Binder edits against the bacterial co-chaperonin GroES

The target, GroES: MAEVSKVKPLADYLLIEPAEKETTLPSGIVLPDTSKEKPQEGKVLAKGPGKTDENGKVVPIKIDINSRVIYKKWGGTELKVGGKEYLLVKEEDILAVIEG

The starting minibinder, 93 residues long: GAFLRPGARFDAEVFDPDGNELLELRNAEADPDNPFIVAVDADHIRMRMRIDADVDPEEYARRAAAIQSRYPSEVTVSVELADGRRAEHRIVQ

Predicted structure:
Amino acid sequence: MAEVSKVKPLADYLLIEPAEKETTLPSGIVLPDTSKEKPQEGKVLAKGPGKTDENGKVVPIKIDINSRVIYKKWGGTELKVGGKEYLLVKEEDILAVIEG
Amino acid sequence: GAFLRPGARFDAEVFDPDGNELLELRNAEADPDNPFIVAVDADHIRMRMRIDADVDPEEYARRAAAIQSRYPSEVTVSVELADGRRAEHRIVQ
């Protein structure tokens, strides 16, 4: 069985579990998402070692694993593991860290 | 010199030896200096890549396999370019 914990982001990528928007009625009926132009929210599951600078030094990602973040709507690559959807997002495309 | 042009895109699937899919990426943007953006921590993997770039497919397969080999004891990467050229590279440690 595929497990997301075995996925290791490289360079300056973070592995994000997207937060679900509230589009489901109490009865379980799913409505179309009518929100637009909102930043996306998610949880950091893993992070790469950081980007290598021009001198060969690795600059670590400062965002902590398990942080909740807001990222650019267009700033992620879709990744599928075990039938579930995740995102790979560069550190530069993280807009904010939300303290939980 | 970057190995890949900016904006190069690829699809990838990673499989275990029994053919189960471990990971799928679709329409991923390749980093010009790093042709692959994730690794999978598993003992043996086969990876299939399709990339829209004008590169040596053997060199691409070798680079991708080297990135993955830090975890598995055996990795095979198959690469197909948009123009139909193909290559495969295997590392056994």

The site lay along two strands of the target. At one, binder E24 made a backbone hydrogen bond with target K80, while binder L23 and L25 rested on target L79. At the other and its flanking residues, binder I37, A39 and D41 paired backbones with target L10, K8 and K6, respectively, and binder V38 sat against target V7 and L88. All structures and outcomes here were computed, not measured by experiment.

The first candidate carried E21D, shortening a binder loop residue that had no stable contact with the target. The edit was expected to leave affinity intact. The aspartate made no stable contact either, so the starting sequence remained the best design so far.

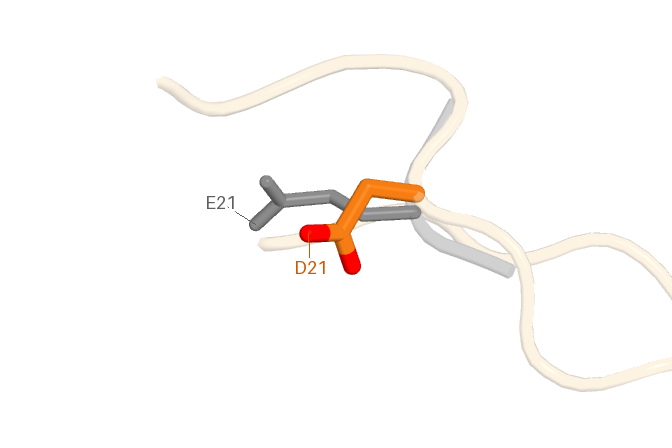
E21D, with the old side chain gray and the new one orange; target residues, blue in close-ups, are too distant to appear here. These views use one predicted model apiece and draw its polar contacts as dashes; the description keeps to bonds found in a majority of the models.

The next candidate combined L22V and D41F. Binder L22, in the second strand, grazed target K80 and V81, and loop residue D41 lay against target K6 and K8. The short version for this pair: likely worse binding. V22 gained a backbone hydrogen bond to target G82, and F41 kept the aspartate's contacts. Losing a negative charge beside two lysines may have been the cost, although neither edit was tested alone.

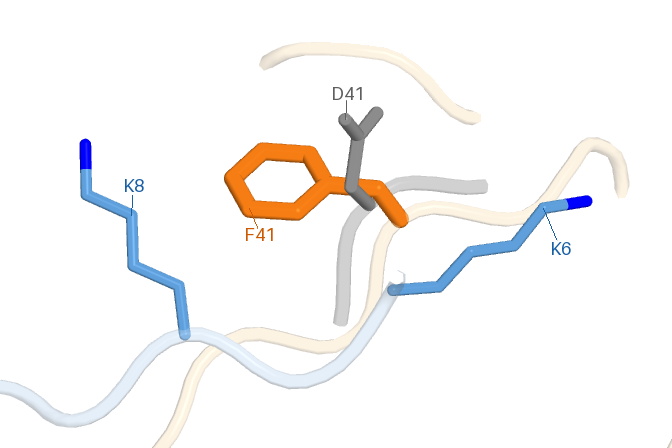
D41F beside target K6 and K8.

I37A trimmed a binder loop side chain that rested on target Y13 and L88. In the model it seemed binding-neutral and was not kept. Alanine lost target L88 but retained Y13 and the backbone bond to L10, suggesting that the full bulk of isoleucine was dispensable.

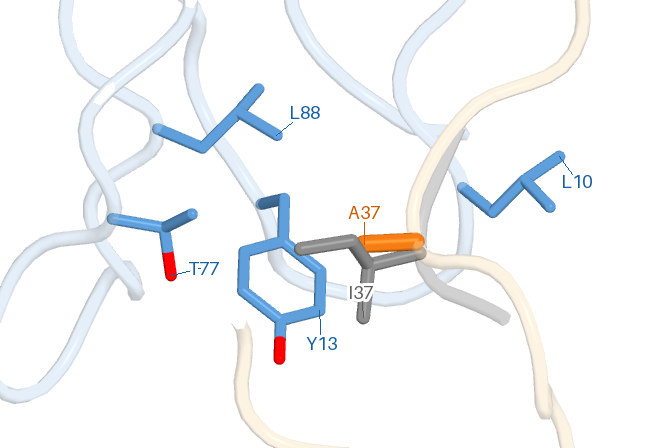
I37A with target L10, Y13, T77 and L88.

I67E put a charge in the binder's helix, where isoleucine had only brushed target L10. With this substitution, the binder was predicted to bind with unchanged strength. Glutamate lay more fully against that leucine, presumably through its methylene groups, without evident benefit.

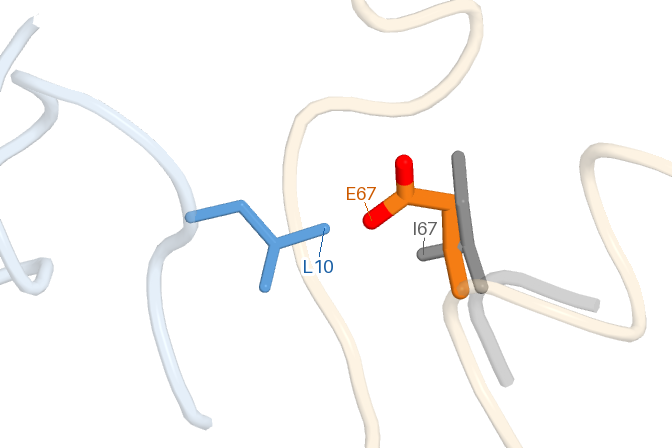
I67E next to target L10.

R70K exchanged one positive side chain for another at a helix position that just reached target L10. The computed reading was probably no real difference. Lysine had no lasting contact, so the arginine's light touch had apparently contributed little.

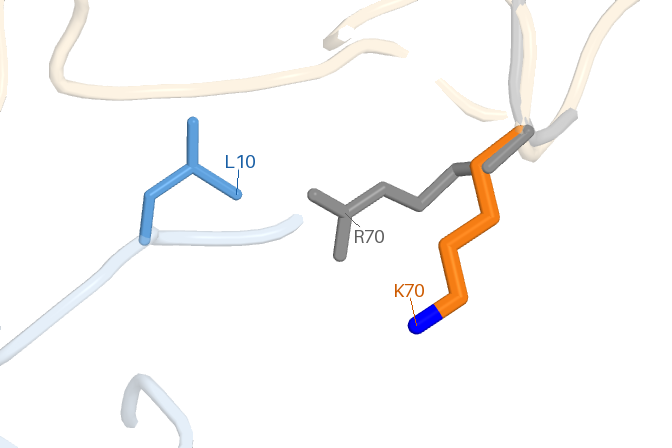
R70K and target L10.

R70K was then paired with the loop edit F36Y; both original residues skimmed target L10. Adding the two was expected to make binding no different. Y36 still skimmed that leucine and K70 again fell away, consistent with both sitting at the rim of the interface.

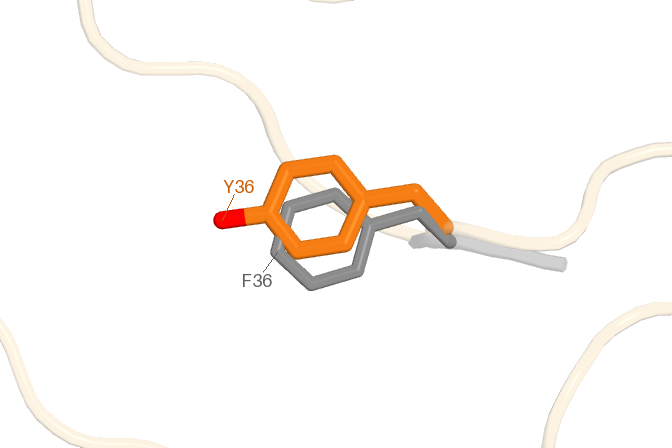
F36Y, with no target residue near enough to draw.

A28L and I37L came together. Binder A28, in the second strand, lightly touched target T77, and I37 rested on target Y13 and L88. The pair was expected to lower affinity. L28 now pressed against target T77, while L37 preserved the isoleucine's contacts. Crowding at 28 or altered branching at 37 could have been responsible, but the contacts did not settle it.

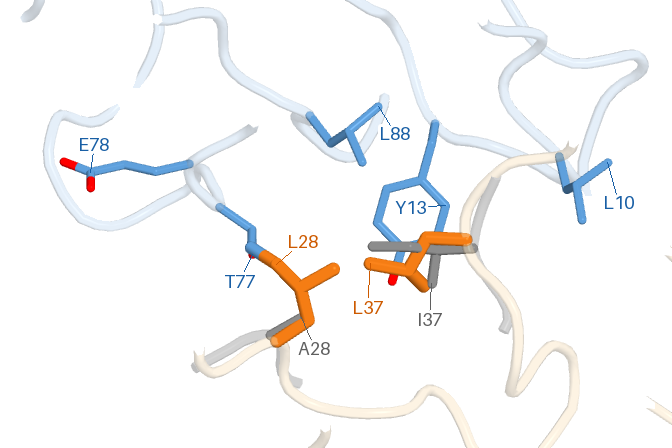
I37L and A28L among target L10, Y13, T77, E78 and L88.

Another candidate joined I37A, at that same loop position, to Y71F, which removed the hydroxyl from a helix residue lying against target K8. The prediction, in short: likely no change. A37 again gave up target L88, and F71 stayed on target K8, so the ring alone seemed sufficient for that contact.

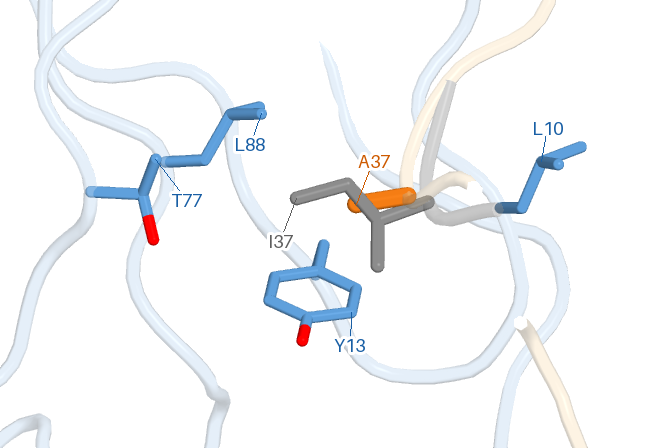
I37A shown against target L10, Y13, T77 and L88.

I37T and A39V altered two binder residues whose backbones bonded to target L10 and K8, respectively. In the model, they seemed to hurt binding badly, and no reliable bound arrangement emerged. Threonine brought a hydroxyl to a largely nonpolar patch, and valine added bulk where the binder's third strand met the target. Either might have disturbed the pairing.

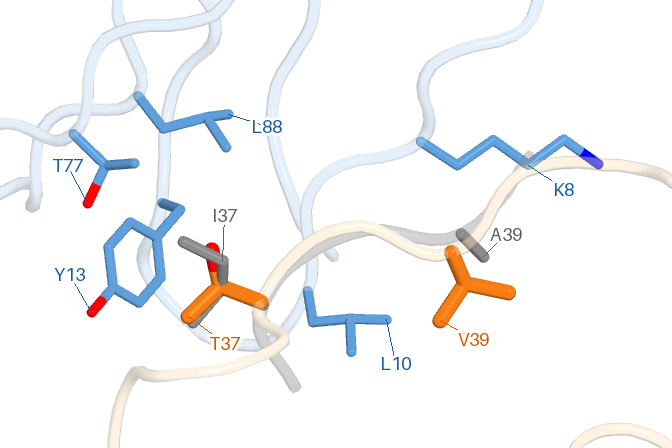
I37T and A39V with target K8, L10, Y13, T77 and L88.

E24W and L25R changed the binder's second strand, where E24 paired with the backbone of target K80 and L25 covered target L79. Bearing both, the binder was predicted to bind far less strongly, and it could not be placed with confidence. A charge against a hydrophobic leucine was a plausible cause, though the large tryptophan could also have interfered.

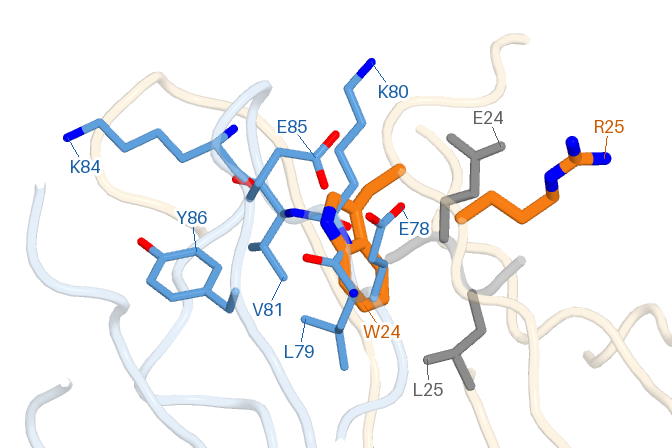
L25R and E24W laid onto the earlier design's pose, with target E78, L79, K80, V81 and Y86.

E21I made a binder loop position hydrophobic where glutamate had no steady partner. The modelled result was probably no real difference. Isoleucine found no partner either, and although binder E24 now leaned on target K80, the starting sequence stayed the best design so far.

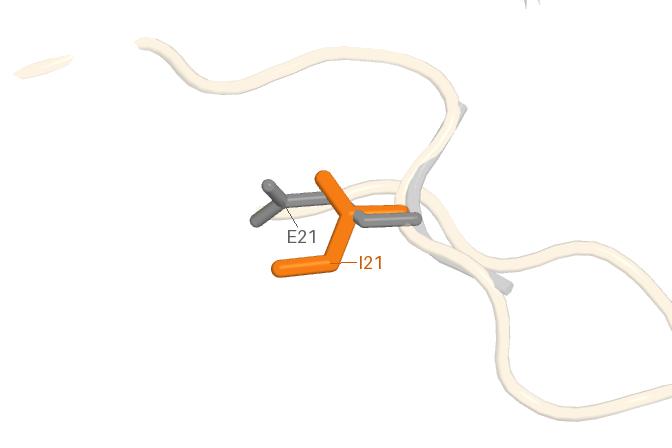
E21I, with no target residue within drawing range.

L23A shrank a strand residue touching target V7 and L79, and the accompanying D41R reversed the charge beside target K6 and K8. Together they were expected to make binding no different. A23 only grazed target L79, K80 and V81. R41 kept its backbone bond and packing with target K6 but put like charge near K8. This tolerance weakened the idea that charge loss alone explained the result for L22V with D41F.

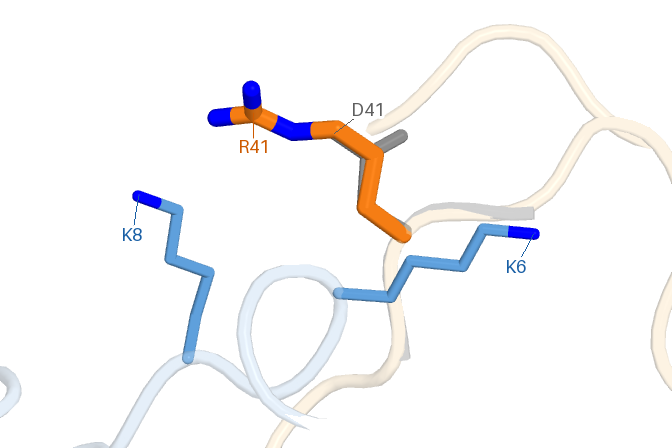
D41R beside target K6 and K8.

A2P, in a loop, and F10Y, in the first strand, changed binder residues with no stable target contact. These edits were expected to raise affinity, and both were carried forward in the best design so far. Neither new side chain engaged the target, but binder R26 gained a backbone hydrogen bond with target E78, extending the strand pairing. One or both may have acted indirectly through the binder's fold.

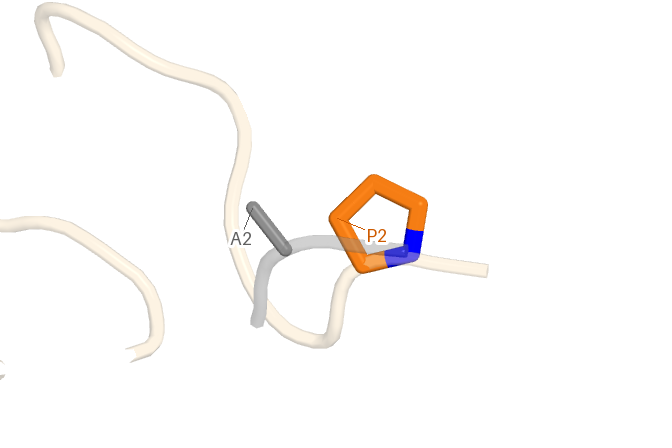
A2P, with no target residue close enough to show.

On that new background came L25E and V38F. Binder L25 lay against target T77 and L79, and V38, in the third strand, against target L88. The short version: likely far worse binding. E25 kept the same neighbours and F38 also reached target V7, but binder R26 lost its bond to target E78, and binder I37 lost contact with target T77. A partly buried charge or an oversized ring may have pushed the strands apart.

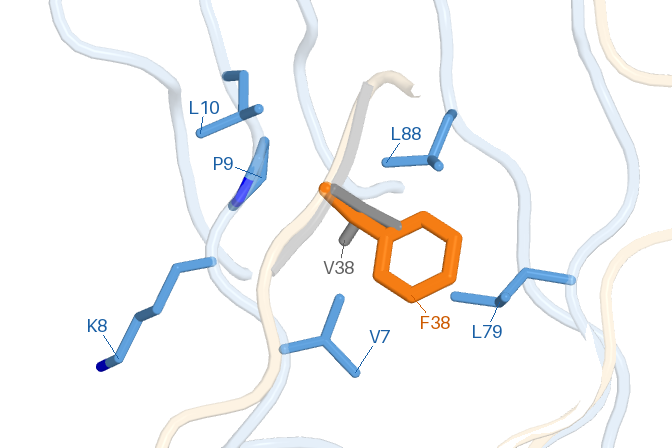
V38F among target V7, K8, P9, L10, L79 and L88.

L22F and E24L both fell in the second strand. Binder L22 brushed target A2, K80, V81 and G82, while E24 bonded to the backbone of target K80. The pair seemed to hurt modelled binding severely, leaving no trustworthy pose. Glutamate may have suited the nearby lysine, or phenylalanine may have fitted poorly; the two effects were not separated.

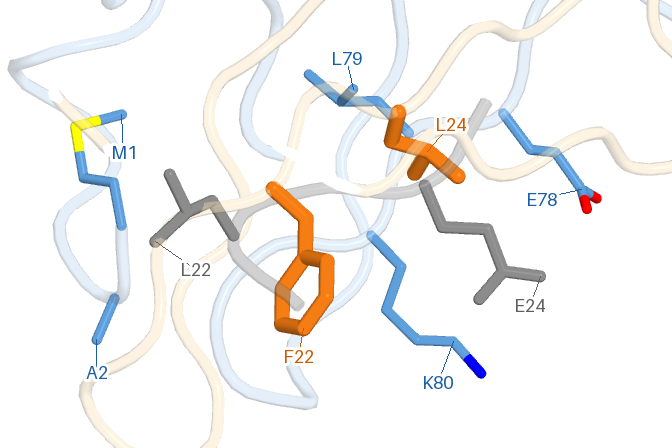
E24L and L22F laid onto the earlier design's pose, with target M1, A2, E78, L79 and K80.

R9N replaced an arginine in the binder's first strand that had no persistent target contact. With it, the binder was predicted to bind about as strongly as before. Asparagine formed no steady contact either, and arginine was retained.

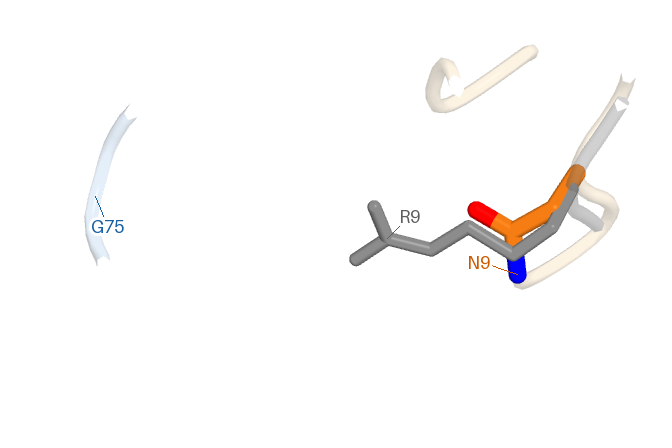
R9N near target G75.

L22M and L25R replaced two binder leucines, the first at the fringe of the site and the second on target T77 and L79. The computed reading was probably a large loss in affinity, with no dependable bound structure. Every candidate that put a charge at 25 had fared much worse, pointing to a need for a nonpolar side chain there, although each carried a second edit.

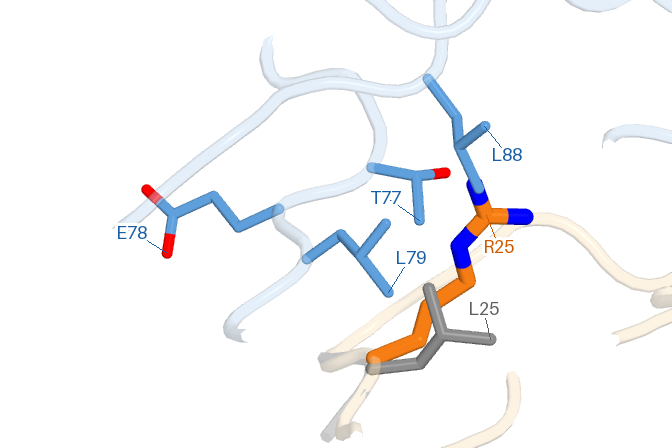
L25R laid onto the earlier design's pose, with target T77, E78, L79 and L88.

P72S changed a loop residue just past the binder's helix, with no steady target contact. Adding it was predicted to make binding tighter, and it joined A2P and F10Y in the best design so far. Serine made no steady contact either, so the contacts did not explain the gain. Relief of proline's backbone constraint was one possibility.

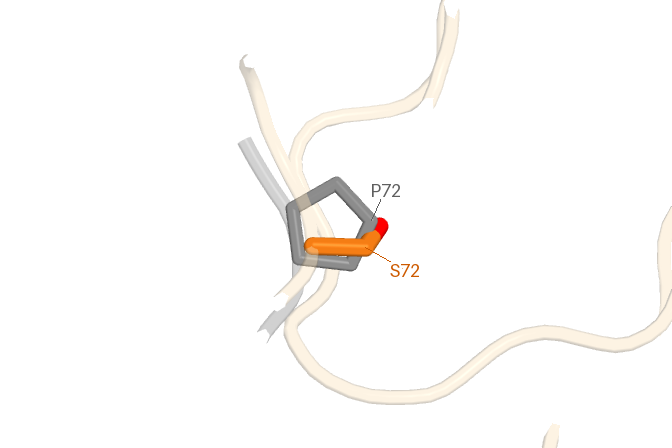
P72S, with no target residue near enough to appear.

N34Q and F36V edited the loop before the binder's third strand, where N34 grazed target A11 and F36 grazed target L10. The pair was expected to raise affinity, and both were kept. Q34 lightly touched both target residues, and V36 still only brushed L10. Elsewhere, binder N27 gained hydrogen bonds with target G76 and T77, and binder V38 settled against target K8. The altered loop may have let the strands seat better, though neither edit could be credited alone.

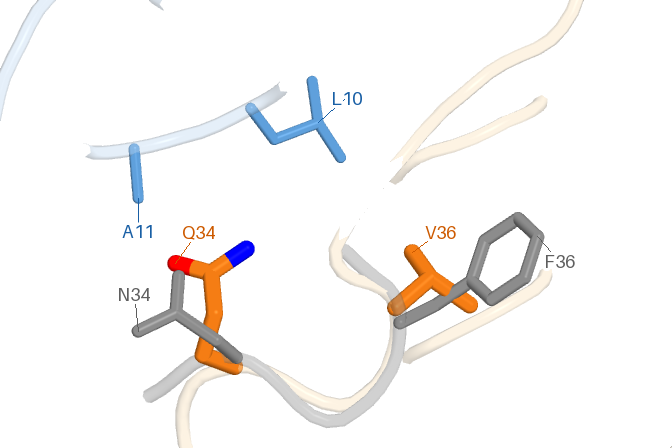
N34Q and F36V beside target L10 and A11.

The best design overall carried A2P, F10Y, N34Q, F36V and P72S, and was predicted to bind far better than the start, with a confidently modelled interface: GPFLRPGARYDAEVFDPDGNELLELRNAEADPDQPVIVAVDADHIRMRMRIDADVDPEEYARRAAAIQSRYSSEVTVSVELADGRRAEHRIVQ

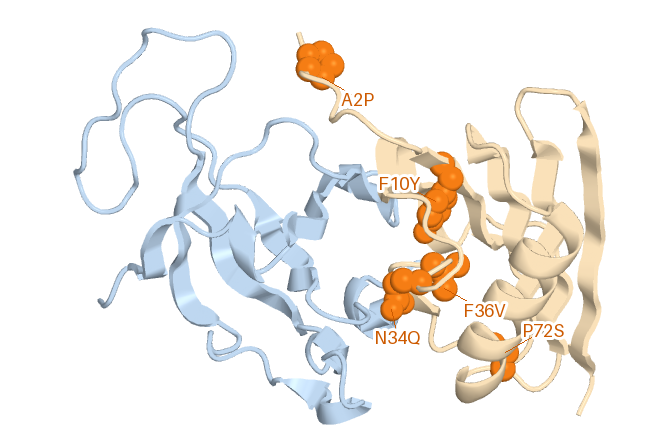
The whole final complex, with the target pale blue, the binder pale orange and the side chains that differ from the start as orange spheres.

The predictions favored a binder that paired backbones with both target segments: binder E24 and R26 with target K80 and E78, and binder I37, A39 and D41 with target L10, K8 and K6. Between them, they favored moderately sized nonpolar side chains, with binder L25 on target L79 and binder V38 on target V7 and L88. Around this core, the final model placed binder F3 on target W74 and binder Y71 on target K8, with salt bridges from binder R5, R26 and E29 to target D93, E78 and K90, respectively. Those salt bridges were never tested by edits.

On the evidence of paired edits, the predictions favored keeping binder L22, E24 and the small alanines at 28 and 39, and avoiding charge at 25, a polar residue at 37 or a large ring at 38. Positions 23 and 37 tolerated alanine, and the changes tried at 21, 67 and 70 mattered little. The predicted gains came from leaving the core side chains in place and adjusting residues at or beyond the edge of the interface.